How does a protein grip a surface where charged side chains, greasy patches and exposed backbone lie side by side? Polar groups need partners to replace the water they lose, while nonpolar groups need a close fit. Our target, an anti-sigma factor antagonist from Nocardioidaceae, poses that problem to a nanobody.

The target: MSLPHISRSEHGDTIVLRPVGEFDLSNLDLLRSTFLEAATPETSRIVIDLSGTTFVDSMAIGTMLGVARRANGWGGWVRLVGPRPNVRRVLHLTGLDKVFAMYDTVDQAVMHVQT

The starting nanobody: QVQLVESGGGLVQPGGSLRLSCAASGSDFKVLLMGWYRQAPGKQRELVAHITSGGGTNYADSVKGRFTISRDNAKNTVYLQMNSLKPEDTAVYYCNEYHVVSGSRTGGQTIVALSWGQGTQVTVSS

The two are predicted to dock like this:
């Protein structure tokens, strides 16, 4: 089992964050330092690629909502890519499946093109 | 989580005025998108006004020119100034925080409520 990590990349004016592994209270500082700091007035368009994320708890979900509030406040957005069934279930149970637009690929999320 | 508490409701005669307040806590207020809705007995909750973090406003047609939404970021408070009140304005008024879902599956925008207050009653009666 690899250690949880988050990669960050840019796709035009969009920041792509890819959390890999399990995220909960034990690594919340990593999640917060990467996610909330990515949402600035200058970088308010954010894709969170969940395709490598195997588990999230309520604290991780709360961090994602916080990022969305900040981005939305500056006219940006947060979009999700590839949540696995267990993560998708958590998003549904919390009602956040209505808050986040979800996509199959990063390219689709960046271009906001639905197929 | 954002918590919202409305105040300022009451009984007023037609043509009168009231100012509603909504105190917000639990998040960075200056980035929040805020609104007022109302619900009369037996009716669905309906939009009254929205205000963006930058102060842009939008109103329901039925209240334009009579109601003004505003915000005070220093006090973490949203206001609804209601003038020229009519009996049909009688309702429970709710403050909310909303979110704009950009890039939905059809490319349009959807507005969803993230938080609601408990409501404050406004009654316009002679």
């Amino acid at each position: 089992m690899s250690l949880p990590h988050i990669s960050r990349s840019e796709h035009g004016d969009t920041i792509v964050l890819r959390p890999v592994g399990e995220f909960d209270l034990s690594n919340l500082d990593l999640l917060r330092s990467t996610f909330l700091e990515a949402a600035t007035p200058e970088t308010s368009r954010i894709v969170i690629d969940l395709s490598g994320t195997t588990f999230v708890d309520s604290m991780a979900i709360g961090t994602m909502l916080g990022v969305a509030r900040r981005a939305n406040g500056w006219g940006g957005w947060v979009r999700l890519v590839g949540p696995r069934p267990n993560v998708r279930r958590v998003l549904h149970l919390t009602g956040l499946d209505k808050v986040f637009a979800m996509y199959d690929t990063v390219d689709q999320a960046v271009m906001h093109v639905q197929t | 989580q954002v918590q919202l508490v409305e105040s300022g409701g009451g009984l007023v005669q037609p043509g009168g005025s009231l100012r509603l307040s909504c105190a917000a806590s639990g998040s960075d207020f200056k980035v929040l998108l805020m609104g007022w809705y109302r619900q009369a007995p037996g009716k669905q909750r309906e939009l009254v006004a929205h205000i963006t973090s930058g102060g842009g406003t939008n109103y329901a047609d039925s209240v334009k020119g009579r109601f003004t939404i505003s915000r005070d970021n220093a006090k973490n408070t949203v206001y609804l100034q209601m003038n020229s009140l009519k009996p049909e304005d009688t309702a429970v008024y709710y403050c909310n925080e909303y979110h704009v879902v950009s890039g939905s599956r059809t490319g349009g925008q959807t507005i969803v409520a993230l938080s609601w207050g408990q409501g404050t009653q406004v009654t316009v009666s002679s």

Every structure here is computed, and every verdict on binding is a prediction from the modelled interface, not a measurement. Numbering is sequential along each chain, with no antibody scheme. Each design mutates the incumbent, the best binder so far.

## Design 1: V101A

We begin in the binder's CDR3 loop, where Val101 rests against target Val99. For V101A, the model expects binding to fall. Alanine only grazes target Lys98 and Val99, and the binder also loses His99's hydrogen bond to target Asn72 and Leu114's packing on Val99. Removing two methyl groups probably loosens a shared hydrophobic patch.

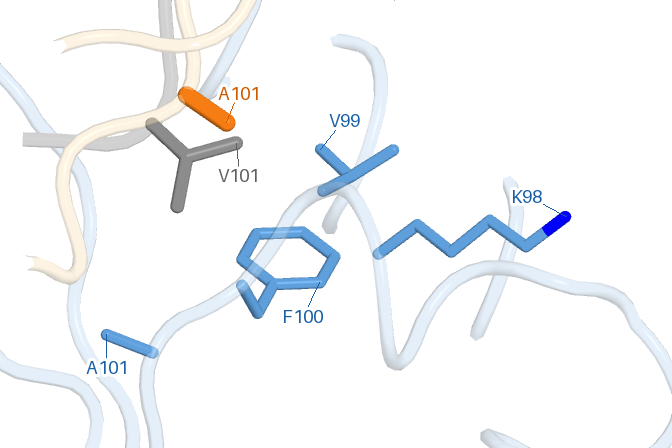
V101A beside target Lys98 and Val99, with the old side chain gray, the new one orange and target residues blue. These views use one predicted model apiece and draw its polar contacts as dashes; the description keeps to bonds found in a majority of the models.

## Design 2: D28I+V112I+L114P

Asp28, in CDR1, brushes target Arg70. In CDR3, Val112 skims target Lys98 and Val99, while Leu114 packs against Val99. Once D28I+V112I+L114P is introduced, the predicted interaction weakens sharply. No reliable pose emerges, and with three simultaneous mutations we cannot assign blame from this design alone.

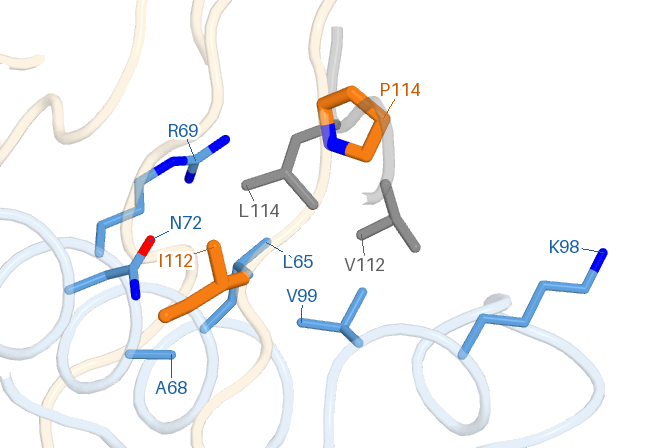
V112I and L114P overlaid on the earlier pose, near target Leu65, Lys98 and Val99.

## Design 3: V100W

Val100, in CDR3, hydrogen-bonds to target Asn72 through its backbone. Within the binder, V100W decreases the computed affinity for the target. Tryptophan keeps that bond and adds packing against Asn72, but binder Val31 loses its contact with target Trp74. The bulky ring may shift the fit at a cost elsewhere.

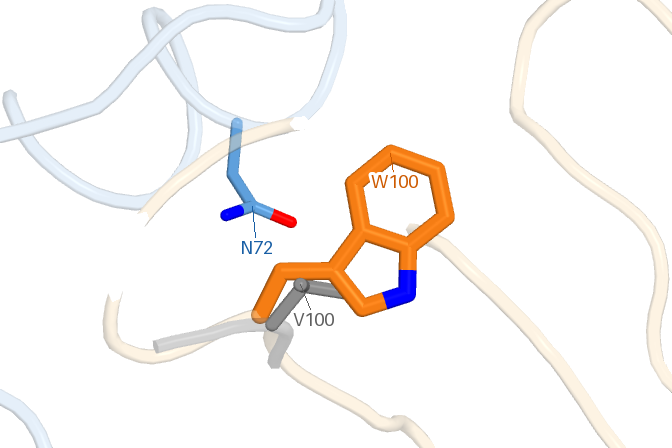
V100W next to target Asn72.

## Design 4: V100L

Now the same valine, with its backbone bond to target Asn72, becomes leucine. In the calculation, V100L appears to be neutral. The bond survives and nothing is added, suggesting that this position works through its main chain and tolerates a modest aliphatic swap. The incumbent keeps valine.

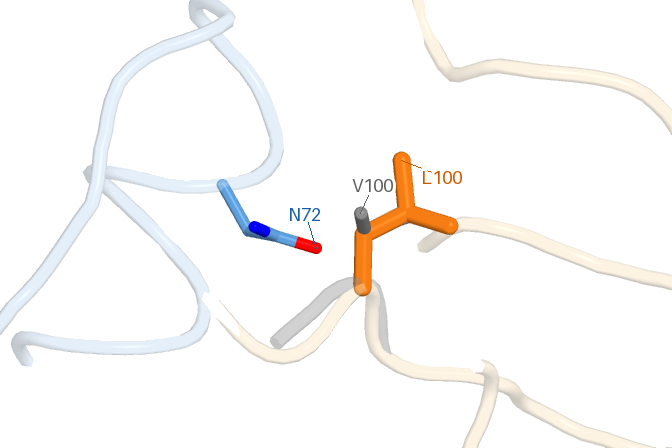
V100L next to target Asn72.

## Design 5: G107Y

Gly107, further along CDR3, has no lasting contact with the target. For G107Y, the model expects binding to hold. Tyrosine finds no steady partner either. Binder His99 loses its hydrogen bond to target Asn72, and binder Ser102 leaves target Trp77; the contacts do not explain why this costs so little. Glycine stays.

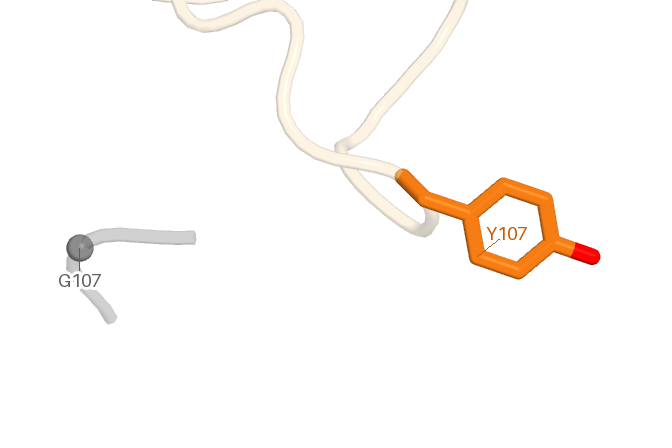
G107Y, with the old binder overlaid on the new pose and no target residue close enough to draw.

## Design 6: E97T

Glu97, at the base of CDR3, lies against target Arg69 and forms a salt bridge with it. With E97T, the modelled interaction becomes much weaker, and the complex cannot be placed with confidence. Threonine is shorter and uncharged, so the likely cause is the loss of an anchoring ion pair.

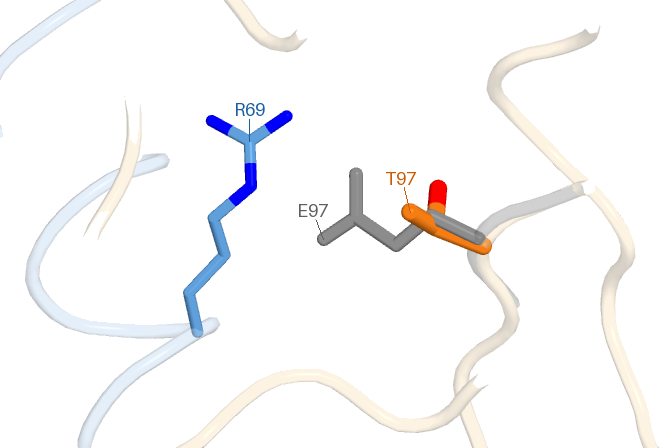
E97T overlaid on the earlier pose, beside target Arg69.

## Design 7: L33V

Leu33, in CDR1, makes only glancing contact with target Asn72. L33V greatly decreases the binder's predicted affinity, leaving no trustworthy pose. So light a contact hardly explains this. Perhaps leucine supports the neighboring loops in a way that the shorter, beta-branched valine cannot.

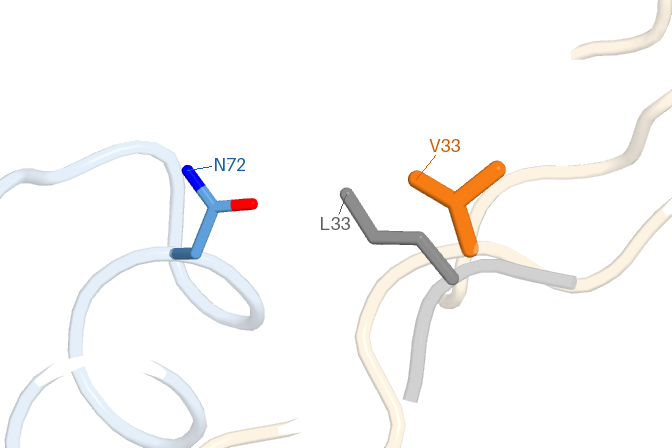
L33V overlaid on the earlier pose, beside target Asn72.

## Design 8: R105I+T106S+S115V

All three positions are in CDR3. Arg105 leans on target Gln114, Thr106 has no steady partner, and Ser115 grazes target Arg69. In the model, R105I+T106S+S115V appears to boost binding, and this becomes the incumbent.

The new residues touch little: Ile105 brushes target His112 and Gln114, Ser106 stays free, and Val115 still only grazes Arg69. However, binder Leu32 and Leu33 now pack against target Arg69 and Asn72, respectively, though His99 loses its hydrogen bond. The binder may have reseated, but no single mutation can take the credit.

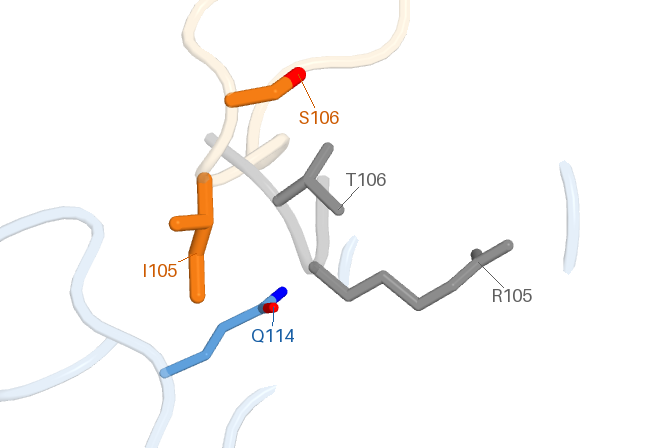
R105I and T106S near target Gln114, with the old binder overlaid on the new pose.

## Design 9: S102Y

In the incumbent's CDR3, Ser102 touches target Trp77 and hydrogen-bonds to target Arg79. For S102Y, the model expects binding to rise, so we carry it forward. Tyrosine spreads across target Gly76, Trp77 and Gln114, and its backbone bonds to Arg79. Binder His99 regains its bond to target Asn72, and the backbone of binder Gly107 bonds to target Thr115. The ring probably covers surface that serine left exposed.

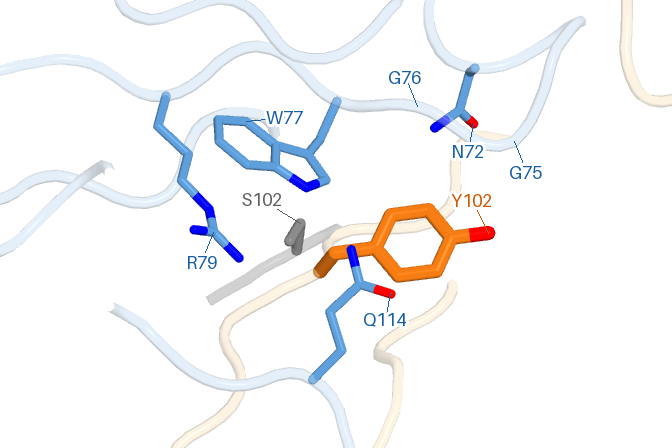
S102Y among target Gly76, Trp77, Arg79 and Gln114.

## Design 10: S27E

Ser27, in CDR1, sits just within reach of target Arg69. Once S27E is introduced, the predicted interaction persists essentially unaltered. Glutamate packs against the arginine without forming a salt bridge, while binder Tyr102 and Gly107 let go of target Gln114 and Thr115. Gain and losses may cancel, and the incumbent stands.

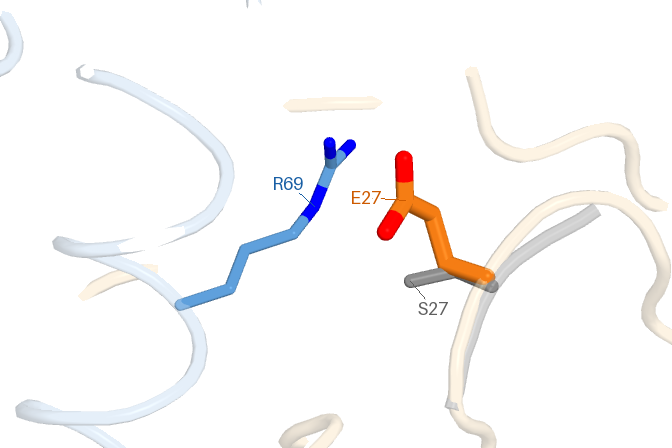
S27E beside target Arg69.

## Design 11: G103Q

Gly103, in CDR3, lightly touches target Arg79, Tyr103 and His112. G103Q increases the binder's computed affinity, giving us a new incumbent. Glutamine hydrogen-bonds to target Tyr103. Next door, binder Ser104 now packs against Arg79 and bonds to Tyr103 through both backbone and side chain. The contacts with target Gln114 and Thr115 are lost. Replacing flexible glycine may settle the loop against the target's strand and the loop beyond it.

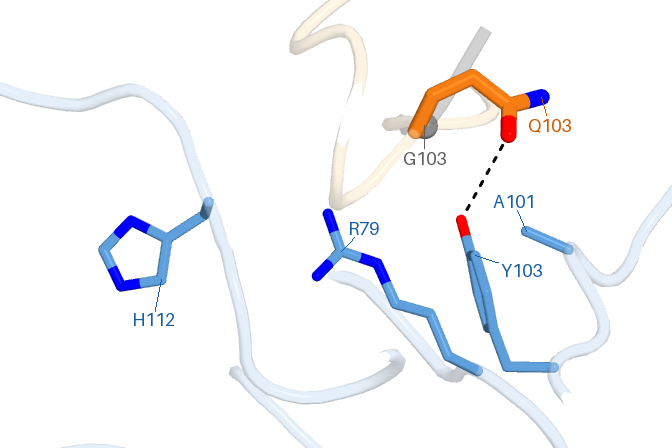
G103Q near target Arg79, Tyr103 and His112.

## Design 12: L114P

We return to CDR3's Leu114, which packs against target Val99, and change it alone. Computationally, L114P appears to compromise binding severely, and no dependable pose is found. Proline lacks leucine's reach and constrains the backbone, and either could matter. This mutation may also have been enough to account for design 2.

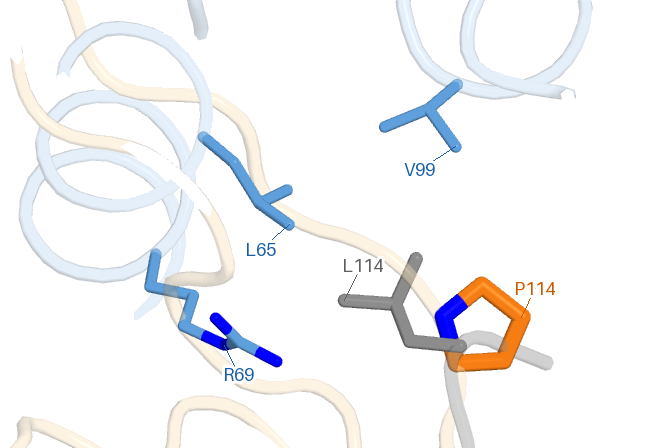
L114P overlaid on the earlier pose, near target Leu65, Arg69 and Val99.

## Design 13: S104N

The incumbent's Ser104 nestles among target Arg79, Tyr103, Ala109 and Met111, hydrogen-bonding to Tyr103 and the backbone of Gln108. For S104N, the model expects binding to fall steeply. Asparagine holds no steady contact. Binder Tyr102 leaves target Gly76 and Trp77, and His99 loses its bond to target Asn72. The amide, although polar, is probably too large for this niche.

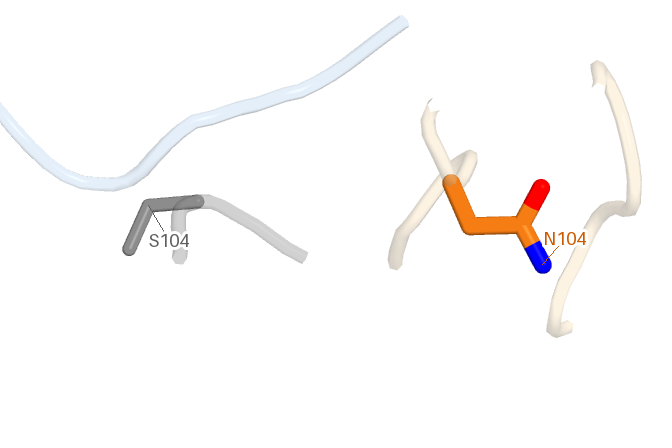
S104N, with the old binder overlaid on the new pose and no target residue close enough to draw.

## Design 14: Y102P

Binder Tyr102 covers target Gly76 and Trp77, with its backbone bonded to Arg79. With Y102P, the modelled interaction weakens drastically. Proline merely brushes target Ala101. Binder Val31 picks up target Trp74, but Leu33's packing and His99's bond at target Asn72 disappear, as does binder Gln103's bond to target Tyr103. Losing the aromatic ring while restricting the backbone plausibly displaces the loop.

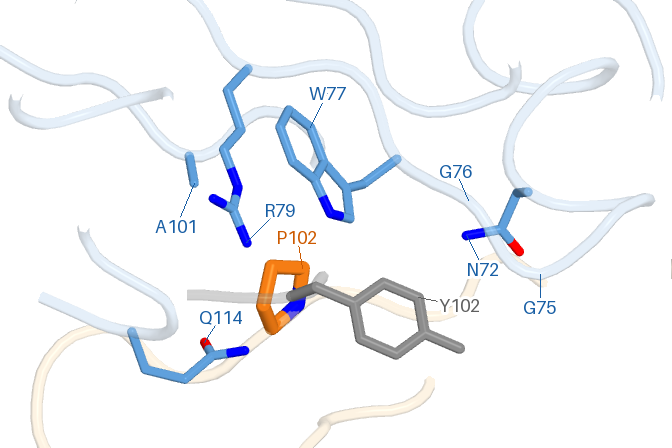
Y102P near target Gly76, Trp77, Arg79 and Ala101.

## Design 15: S104V

Binder Ser104, hydrogen-bonded to target Tyr103 and Gln108, now becomes valine. S104V sharply decreases the predicted affinity, and the model settles on no convincing pose. Valine adds bulk and removes the hydroxyl. Together with asparagine, it suggests that this niche needs a side chain both small and polar.

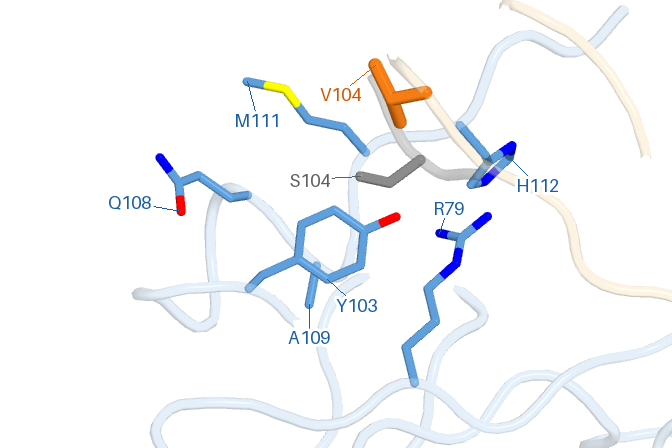
S104V overlaid on the earlier pose, among target Arg79, Tyr103, Gln108, Ala109 and Met111.

## Design 16: Y102D

Binder Tyr102, lying over target Gly76 and Trp77 beside Arg79, now becomes aspartate. In the model, Y102D appears to compromise binding badly. Aspartate does form a salt bridge with Arg79, and it touches target Gln114. But the ring's packing is gone, binder Ser104 loses its Arg79 contact and its backbone bond to target Tyr103, and His99's bond to target Asn72 breaks. One ion pair apparently cannot replace that network.

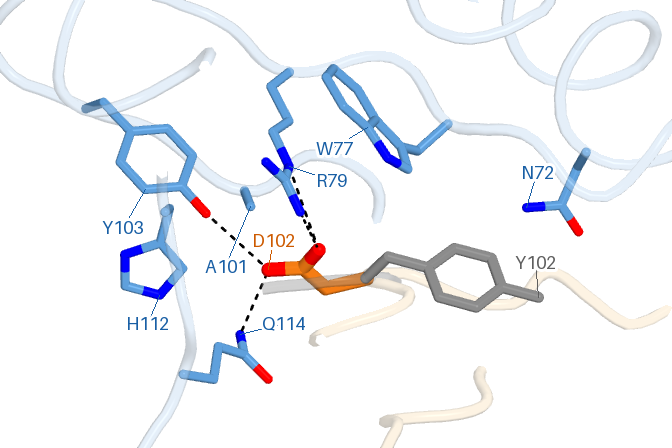
Y102D near target Trp77, Arg79 and Gln114.

## What this target wants

The best binder is design 11, carrying S102Y+G103Q+R105I+T106S+S115V. It has a confidently modelled interface and is predicted to bind far better than the start.

Its sequence: QVQLVESGGGLVQPGGSLRLSCAASGSDFKVLLMGWYRQAPGKQRELVAHITSGGGTNYADSVKGRFTISRDNAKNTVYLQMNSLKPEDTAVYYCNEYHVVYQSISGGQTIVALVWGQGTQVTVSS

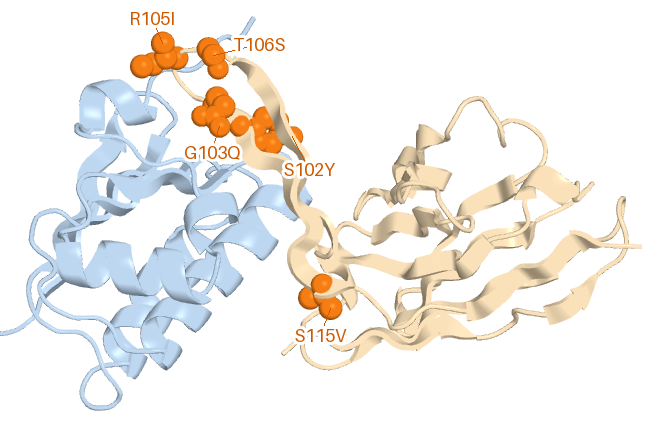
The final complex, with the target pale blue, the binder pale orange and side chains that differ from the start as orange spheres.

On the target's helices, the predictions favor an acidic side chain at binder position 97 to pair with Arg69, and aliphatic residues at 101 and 114 against Val99. Target Asn72 is held by binder His99, the backbone of position 100 and Leu33.

Around the target's strands, they favor tyrosine at binder position 102 over Gly76 and Trp77, a hydrogen-bonding glutamine at 103, and a small hydroxyl at 104, both bonding to target Tyr103.

They argue against shortening binder residues 33 or 101, tryptophan at 100, proline at 102 or 114, enlarging Ser104, and trading Tyr102's ring for a charge. A new contact is favored here only when the surrounding interface can accommodate it.